Mutating an antibody Fv against the response regulator rcp1

The site on rcp1, a putative response regulator from Terriglobia, posed a problem of mixed chemistry. Acidic and basic side chains lay among leucines, tyrosines and glycines, spread over helices, loops and a short piece of strand. An antibody covering such a surface has to bury the nonpolar parts while compensating the polar groups for the water they lose.

Target sequence: MNASVICAARILVIEDNASDVFLLDRALKKQDFPFELVHLLSGGEALAFIRRQGAYADAENPSLILVDLNLSKYTGEDILREIRCASHLNGVPVCVWSSSRSRKDEALLKELGVTRFITKPSGLGQFMEIGRTIKDLFAGHGGG

Starting Fv: VH: QVQLVQSGAEVKKPGASVKVSCKASGYTFTRYAIHWVRQAPGQGLEYMGWINPNTGETNYAQKFQGRVTMTRDTSISTVYMEVRRLRSDDTAVYYCATGFPDDDVWGQGTLVTVSS VL: DIVMTQSPSSLSASVGDRVTITCRASQNIRNNLHWYQHEPGKAPKLLIYAASVLQGGVTSRFSGSGSGTDFTLTISTLQPEDFATYYCLQDYSGVETFGGGTKVDIK

Predicted structure:
């Protein structure tokens, strides 16, 4: 066994659909690794975190950022561009999660330095596969 | 420069409908939700709902569910807000506003007067 | 819908006074609370977003604090241009909700 099992992964999720976050939490719990899910719903809260403002002025960096590309009130592209401008977040893997996928999105996501694009599944069983996908990012990222 | 320009004042009778337009310019219309807020005379601000101009998705405050419909026409960068079965207590100034994450742009307001 | 209870509904104050306005949310909304200034005949003006972040171009006399359910707007040294009505707004999830407003009048 390796020491990486001792450290909790801090996963920041920018998602305005609470049901999707609930299912993600359940899917991650099935993968038997320590994690902490930090959930940001609104654009203002997300920007405050990214810019280290207000309540987030002294926040520790997450191990992974997951951004919903299709937020109801604004686009995840705005959030991704803010992350790209935040030098203190350099080196933090950024994944995008979306219910649909286009070539335009893929090209833009490469420009913005996105580590992985994850298609939201339509069913619960498929949702559980996302937990494994995210766990595997830590295995490849953490070395060990 | 981001602008929201609303249609002009209206006078309606109880039981009628009103449809207020809000035309956006100076930004990519489909990237940000448009919010609707009203203020009755002597009252505070009251949130009505929002529309996503890209998808057409809407979400209405419970008080307005069933009486309000929001739509958009992306070809002219315009959203519409319709209130049906008007009552005298629907007399208010109706505002549209953008939903930028860290800023707001508001329309000039549209007075709707409901009187018999 | 999330209910925002704002107090006081009105207050009288003099130039130079420290003014404190509160909002309480009906559930935990974390930092998803914003403060607006509203003058008759003008659009509302965003002062504070995410509970405590001062909007660009807004004087530092305004500050916001709190998280969860209890939030405070403070005007450190009231100026003549600050006589207005103030609203909190939550945007935590779903539809948004304003507080009832606080009218700040000359004493």
């Amino acid at each position: 066994m390796n020491a990486s099992v001792i450290c909790a992964a801090r996963i920041l999720v920018i998602e305005d659909n609470a049901s999707d976050v609930f299912l993600l939490d359940r899917a991650l719990k099935k993968q038997d690794f320590p994690f902490e899910l930090v959930h940001l719903l609104s654009g203002g809260e997300a920007l405050a975190f990214i810019r280290r403002q207000g309540a987030y002025a002294d926040a520790e960096n997450p191990s992974l950022i997951l951004v919903d590309l299709n937020l109801s009130k604004y686009t995840g592209e705005d959030i991704l561009r803010e992350i790209r401008c935040a030098s203190h977040l350099n080196g933090v893997p950024v994944c995008v999660w979306s219910s649909s996928r286009s070539r335009k999105d893929e090209a833009l996501l490469k420009e913005l330095g996105v580590t992985r694009f994850i298609t939201k599944p339509s069913g619960l069983g498929q949702f559980m596969e996302i937990g494994r996908t995210i766990k595997d990012l830590f295995a490849g990222h953490g070395g060990g | 420069q981001v602008q929201l320009v609303q249609s002009g004042a209206e006078v309606k009778k109880p039981g009628a409908s009103v449809k207020v337009s809000c035309k956006a310019s100076g930004y990519t219309f489909t990237r940000y939700a448009i919010h609707w807020v009203r203020q009755a005379p002597g009252q505070g601000l009251e949130y009505m709902g929002w529309i996503n101009p890209n998808t057409g998705e809407t979400n209405y405050a419970q008080k307005f569910q069933g009486r309000v419909t929001m739509t958009r026409d992306t070809s002219i960068s315009t959203v519409y807000m319709e209130v049906r079965r008007l009552r005298s207590d629907d007399t208010a100034v109706y505002y549209c506003a953008t939903g930028f994450p860290d800023d707001d742009v508001w329309g000039q307001g549209t007075l709707v007067t409901v009187s018999s | 819908d999330i209910v925002m209870t704002q107090s006081p509904s009105s207050l009288s104050a003099s130039v130079g006074d420290r003014v404190t306005i509160t909002c309480r949310a009906s559930q935990n909304i974390r930092n998803n609370l914003h403060w607006y200034q509203h003058e008759p005949g003008k659009a509302p003006k965003l002062l504070i977003y995410a509970a405590s972040v001062l909007q660009g171009g807004v004087t530092s006399r305004f500050s916001g604090s709190g998280s969860g359910t209890d939030f405070t707007l403070t005007i450190s040294t009231l100026q003549p241009e600050d006589f207005a009505t103030y609203y909190c707004l939550q945007d935590y999830s779903g539809v948004e909700t304003f507080g009832g407003g606080t009218k700040v009048d000359i004493k």

All structures and binding outcomes here were computed, and none has experimental support. Antibody residues are marked heavy or light and numbered sequentially along each chain, not by an antibody scheme. Each variant was made from the baseline, the best design up to that point.

The first variant was heavy P101V + light V53R + light G94Y. The CDR-H3 proline had rested on target G43, L47 and Y74, the CDR-L2 valine on target Q53, and the CDR-L3 glycine had hydrogen-bonded through its backbone to target K73. Relative to the starting design, this was predicted to be a far poorer binder. It could not be placed reliably on the target, so no contacts explained the loss.

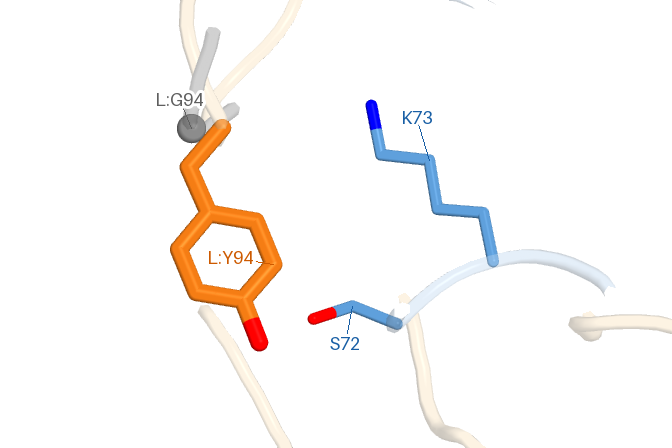
Light G94Y laid onto the baseline pose near target S72 and K73, with the old side chain gray, the new one orange and target residues blue. Throughout, dashed lines are the polar contacts of just the one model drawn; only those that persist from model to model count as bonds in the text.

Next came heavy A33G + light S52F + light G94K. The CDR-H1 alanine had lain against target K73, bonded backbone to backbone, and light G94 had bonded to the same lysine. The CDR-L2 serine had grazed target G54 and A55. Modelled binding was much looser, with no dependable pose. A new lysine near target K73 may have been repelled, but that mutation was not tested alone.

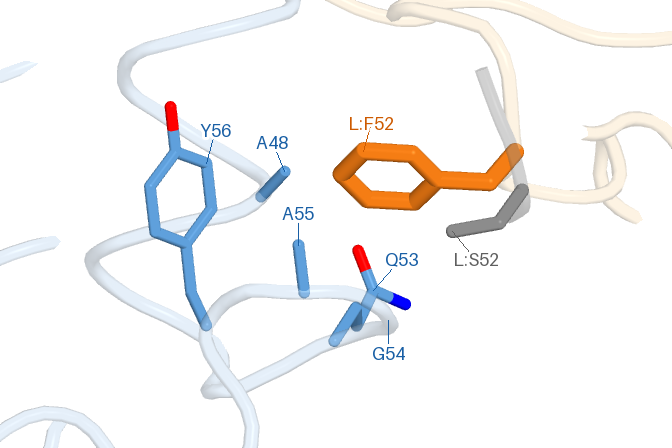
Light S52F with target A48, Q53, G54, A55 and Y56.

Heavy R31N + heavy D102R + light Y49A replaced a CDR-H1 arginine paired with target D78, a CDR-H3 aspartate touching target L47 and paired with R51, and a framework tyrosine hydrogen-bonded to target Q53. What followed was a severe predicted impairment. The binding geometry was uncertain, and the three effects could not be separated.

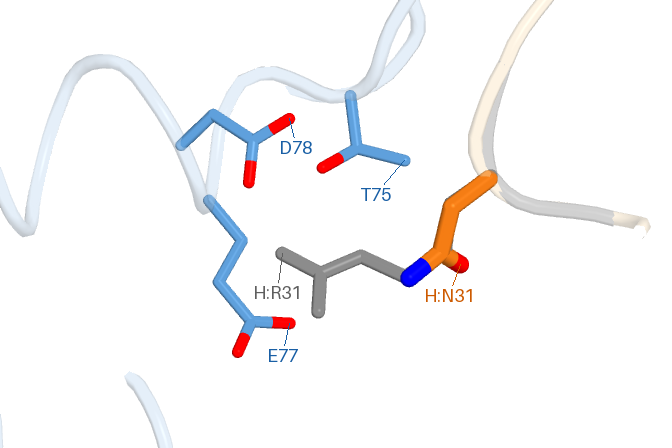
Heavy R31N laid onto the baseline pose near target T75, E77 and D78.

Heavy E57K reversed the charge of a CDR-H2 residue that only brushed target S72. Affinity was predicted to increase, and this became the baseline. The lysine still only brushed S72. Elsewhere, heavy R31 gained a backbone bond with target T75, while heavy P101 lost its contact with target Y74 and light G94 its bond to target K73. These shifts did not clearly explain the gain.

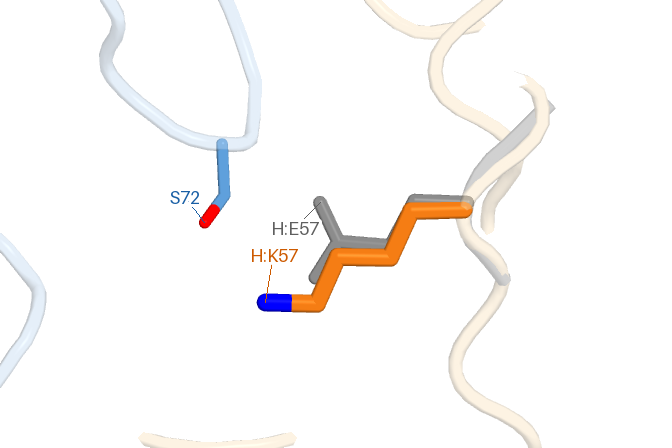
Heavy E57K beside target S72.

On that background came heavy P101V + light N31Q + light Y49V. The proline now sat on target G43 and G44, the CDR-L1 asparagine skimmed target E45, A55 and Y56, and the tyrosine hydrogen-bonded to target R51 and Q53. The combination made a far poorer predicted binder, with no trustworthy placement. P101V had now appeared in two such variants, though never by itself.

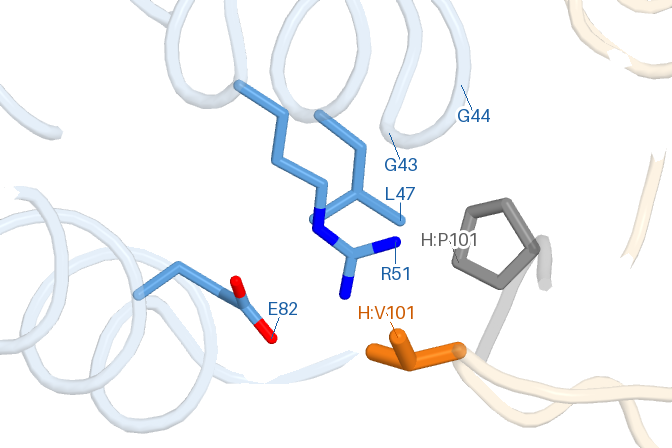
Heavy P101V laid onto the baseline pose near target G43, G44, L47 and R51.

Heavy P101N changed only that proline over the target's helical G43 and G44. Binding was computed to be much looser. The asparagine kept G44, and heavy F100 picked up target G43 but lost D78, while light Y49 lost its bond to target R51. Glycines leave a helix surface exposed for close approach, which probably suited a compact nonpolar ring better than an amide needing hydrogen-bond partners.

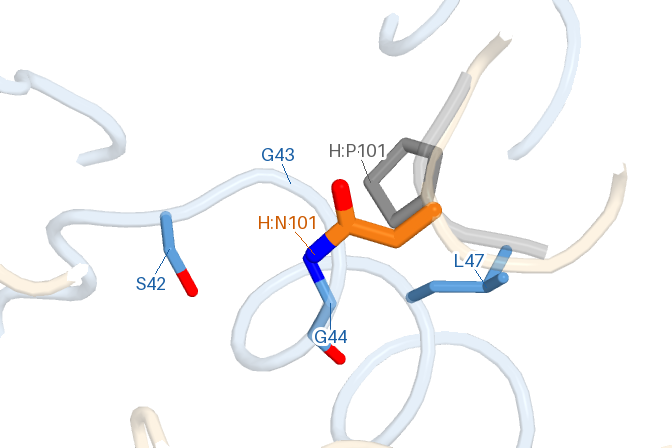
Heavy P101N with target S42, G43, G44 and L47.

Heavy A33L + light D91E + light E96A altered the surroundings of target K73. The alanine had lain against it, while in CDR-L3 the aspartate had grazed it and target S42, and the glutamate had formed a salt bridge with it. The predicted result was a large impairment, without a reliable pose. Crowding by leucine and loss of the charge pair were both plausible causes.

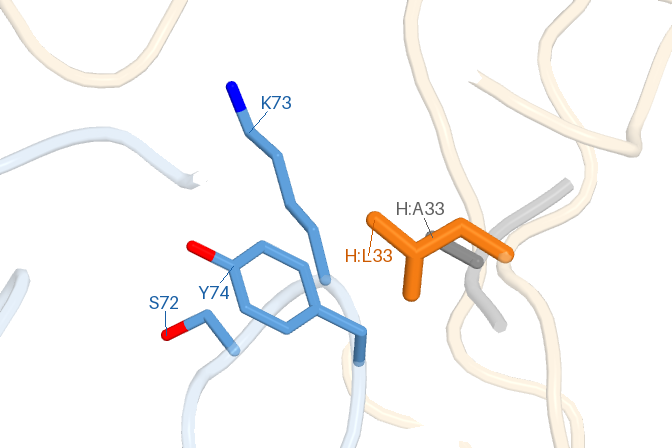
Heavy A33L laid onto the baseline pose near target S72, K73 and Y74.

Light R30Y replaced a CDR-L1 arginine that bonded to the backbone of target H39 and paired with target E45. Predicted affinity fell sharply, and no convincing complex emerged. Tyrosine has neither the charge nor the multiple donors of a guanidinium group, so it probably could not serve both partners.

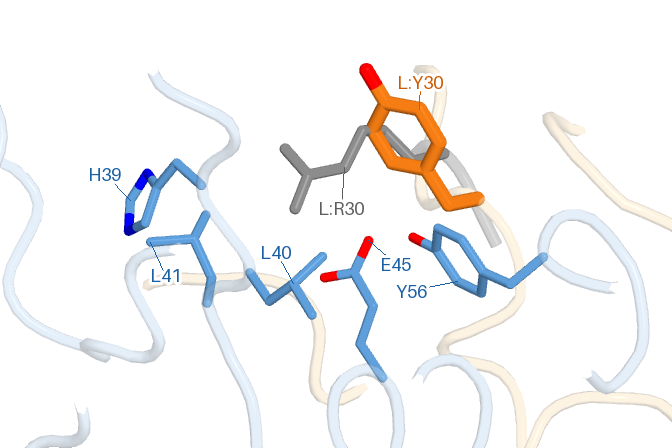
Light R30Y with target H39, L40, L41, E45 and Y56.

Heavy F100M + light Y49F + light V53L followed. The CDR-H3 phenylalanine had nestled among target L47, Y74, D78 and I79, the tyrosine had bonded to target R51 and Q53, and the valine had leaned on Q53. Against the baseline, this was a much poorer binder in the prediction. With its position on the target unresolved, loss of the heavy-chain ring or of the tyrosine hydroxyl remained only possible explanations.

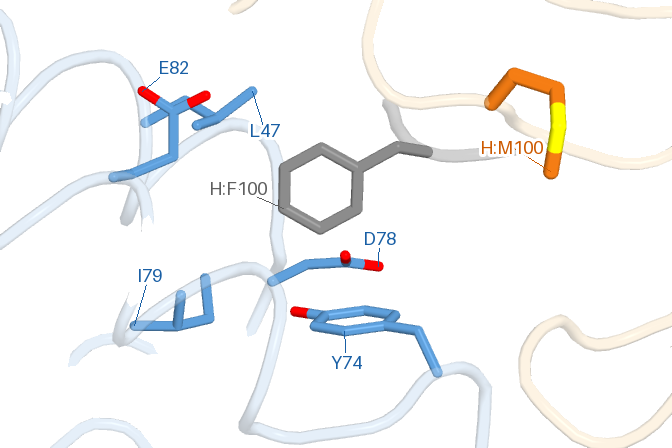
Heavy F100M laid onto the baseline pose near target L47, Y74, D78 and I79.

Light E96Y exchanged just the glutamate paired with target K73. Binding was expected to be far looser, and the model found no secure pose. The lysine probably needed its counter-charge, although the bulk of tyrosine may also have hurt.

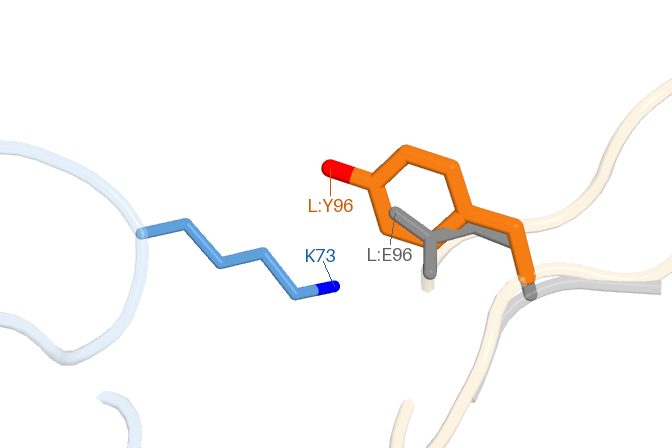
Light E96Y laid onto the baseline pose beside target K73.

In heavy D102G + heavy D103P + light G94S, the first aspartate had touched target L47 and paired with R51, its CDR-H3 neighbour had made no persistent contact, and the glycine had grazed target K73. What followed was a predicted enhancement, and all three mutations joined the baseline. Neither new heavy residue held a contact, and the serine still only grazed K73. Heavy F100 gained target G43 and light R30 gained target L41, while heavy Y32 lost target Y74. A change in CDR-H3 shape or charge may have helped, but no single mutation could be credited. The salt bridge to target R51 was evidently dispensable in this setting.

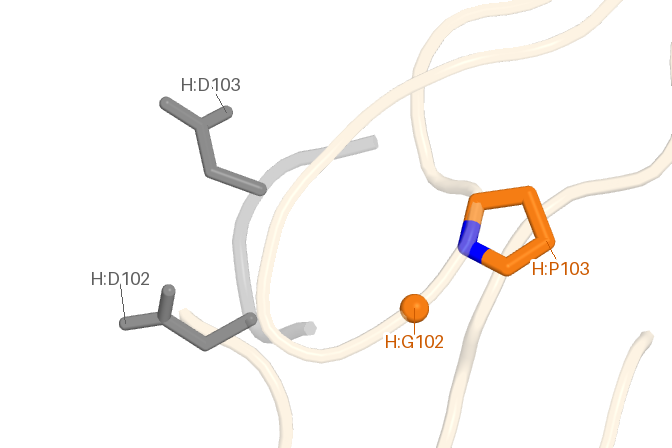
Heavy D102G + heavy D103P, with the old binder laid onto the new pose and no target residue near enough to draw.

Light N32E replaced a CDR-L1 amide that hydrogen-bonded to target S42 and E45. With this mutation, affinity was predicted to drop steeply. The glutamate kept the S42 bond but set its negative charge against E45, the likely source of the penalty. Heavy P101 also lost target G43, and a new salt bridge from light D91 to target K73 did not compensate.

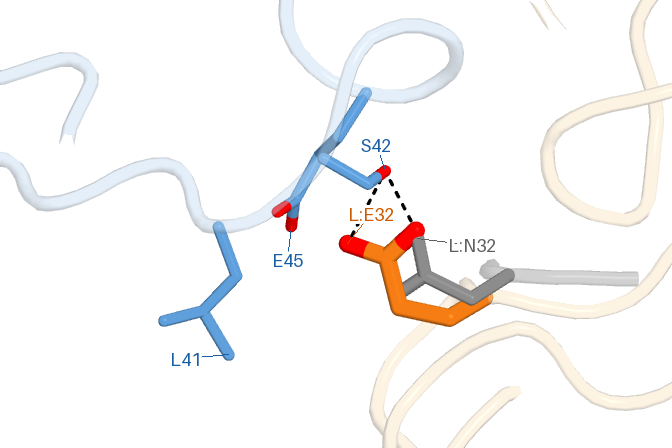
Light N32E with target L41, S42 and E45.

Heavy W50Q + heavy P101T + light E96Q changed the CDR-H2 tryptophan lying on target S72 and K73, the proline on target G43, G44 and L47, and the acid paired with K73. This made a poorer predicted binder than the baseline. Both glutamines merely skimmed K73, and the threonine retained only G44. Light D91 paired with the lysine, perhaps cushioning what looked like a general thinning of the interface.

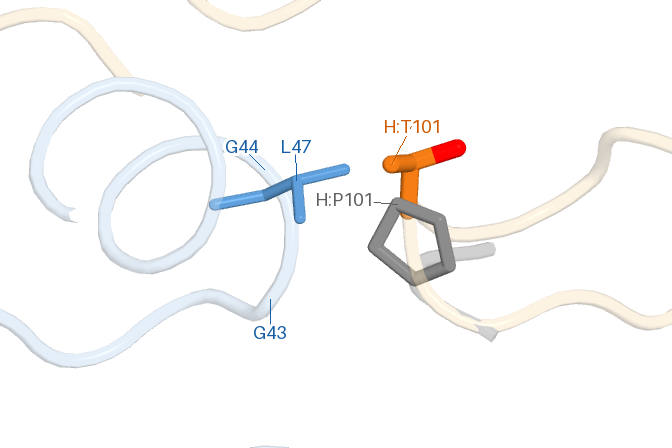
Heavy P101T with target G43, G44 and L47.

Heavy A33N + light S94F + light E96T again concerned target K73, which the alanine had held by the backbone, the serine had brushed and the glutamate had neutralized. The computed consequence was a major impairment. The asparagine bonded to the backbone of target S72 and K73, and the phenylalanine lay against both and target D16, but the threonine hardly reached the lysine. Heavy Y32 and heavy N52 lost their bonds to target D78 and S72, respectively. The added contacts apparently did not repay these losses and the missing salt bridge.

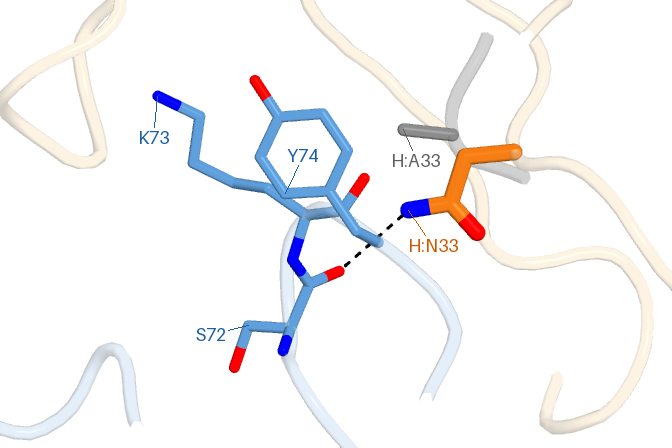
Heavy A33N with target S72, K73 and Y74.

Heavy Y32N + light N31L + light N32M replaced a CDR-H1 tyrosine bonded to target D78, an asparagine skimming target E45, A55 and Y56, and the asparagine bonded to target S42 and E45. Affinity was expected to decrease greatly. The leucine settled on target A55 and Y56 and the methionine on target L41, S42 and E45, while heavy N32 scarcely reached D78. Trading hydrogen bonds for nonpolar contact probably left polar target groups unsatisfied.

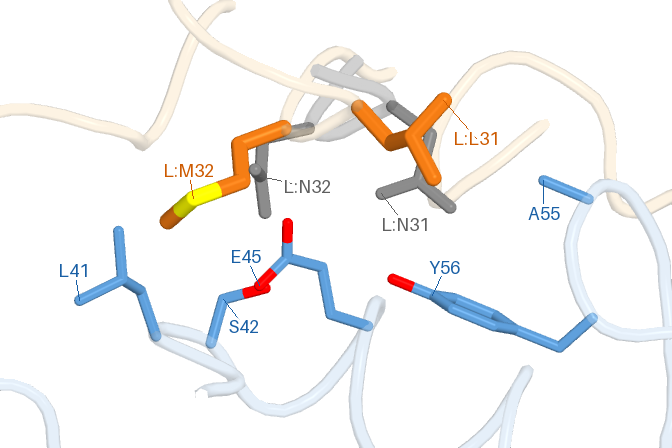
Light N31L + light N32M with target L41, S42, E45, A55 and Y56.

Heavy Y32W + heavy W50Y + light Y49W exchanged three aromatics. The first had bonded to target D78, the second had covered target S72 and K73, and the third had touched target L47 and bonded to R51. The variant was predicted to be a better binder and became the baseline. Heavy W32 kept the D78 bond, heavy Y50 covered the same residues, and light W49 spread across target G44, L47 and A48. Heavy N52 gained a bond to the backbone of target L71, and the backbone of light S94 bonded to target K73. Broader coverage of the helix by the indole was a plausible contributor, though it was not isolated.

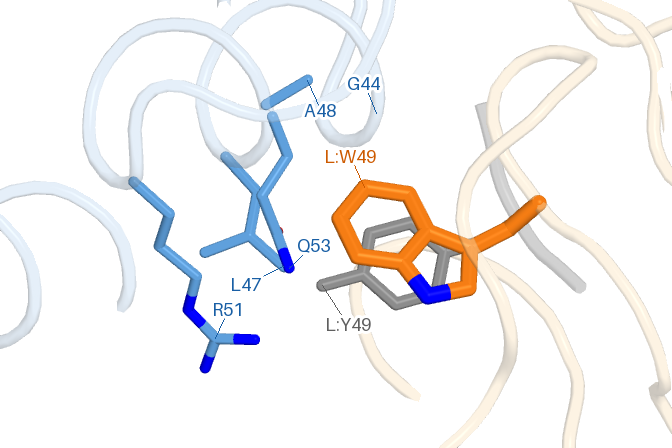
Light Y49W with target G44, L47, A48, R51 and Q53.

Heavy P101A + light Y92H + light S94F changed the proline on target G43, G44 and L47, a CDR-L3 tyrosine on target L41, and the serine bonded to target K73. Modelled binding was about on par with the baseline, which was retained. The alanine and histidine only grazed their predecessors' partners, whereas the phenylalanine kept the backbone bond and added contact with target D16 and S72. Gains and losses may have cancelled.

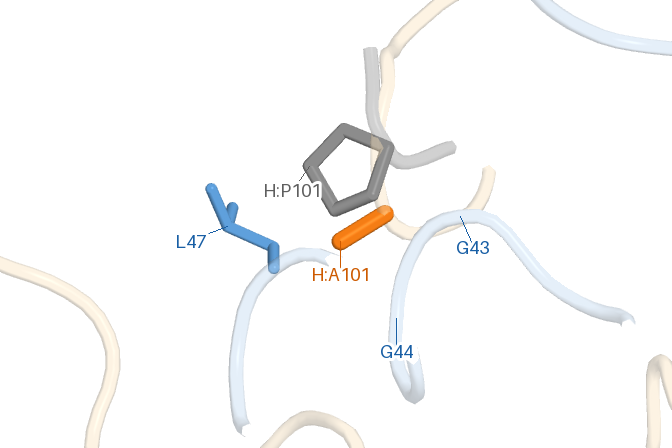
Heavy P101A with target G43, G44 and L47.

The best design overall, predicted to bind far better than the start, carried heavy Y32W + W50Y + E57K + D102G + D103P and light Y49W + G94S.

Its sequence: VH: QVQLVQSGAEVKKPGASVKVSCKASGYTFTRWAIHWVRQAPGQGLEYMGYINPNTGKTNYAQKFQGRVTMTRDTSISTVYMEVRRLRSDDTAVYYCATGFPGPDVWGQGTLVTVSS VL: DIVMTQSPSSLSASVGDRVTITCRASQNIRNNLHWYQHEPGKAPKLLIWAASVLQGGVTSRFSGSGSGTDFTLTISTLQPEDFATYYCLQDYSSVETFGGGTKVDIK

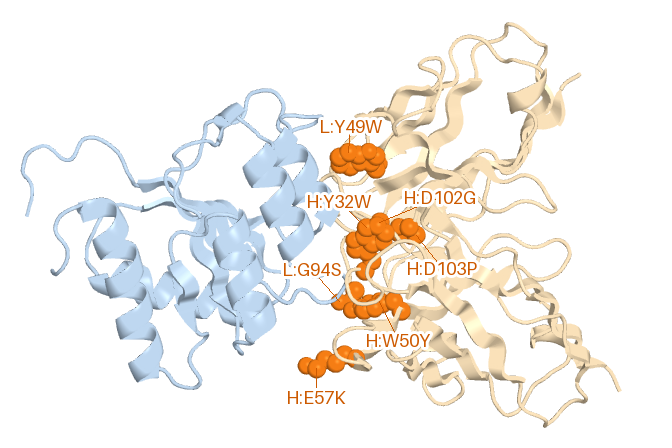
The final complex, with the target pale blue, the binder pale orange and side chains that differ from the start as orange spheres.

Taken together, the predictions favored matched polar partners on either side of a nonpolar patch. Target K73 was best served by a glutamate at light 96, with alanine at heavy 33 against its backbone, an aromatic at heavy 50 alongside and heavy N52 bonding to the adjoining loop. Target E45 favored arginine at light 30 and a neutral amide at light 32, while target D78 was met by heavy R31 and an aromatic hydrogen-bond donor at heavy 32. The target helix around G43, G44 and L47 took rings, namely heavy F100, heavy P101 and light W49. Single mutations supported the choices at light 30, 32 and 96, heavy 101 and the peripheral heavy K57. The rest, including glycine and proline at heavy 102 and 103, rested on grouped mutations or modelled contacts. The predictions argued against an acid beside target E45, a polar amide over the helical glycines, and giving up the charged partners of target K73 or E45 for extra bulk.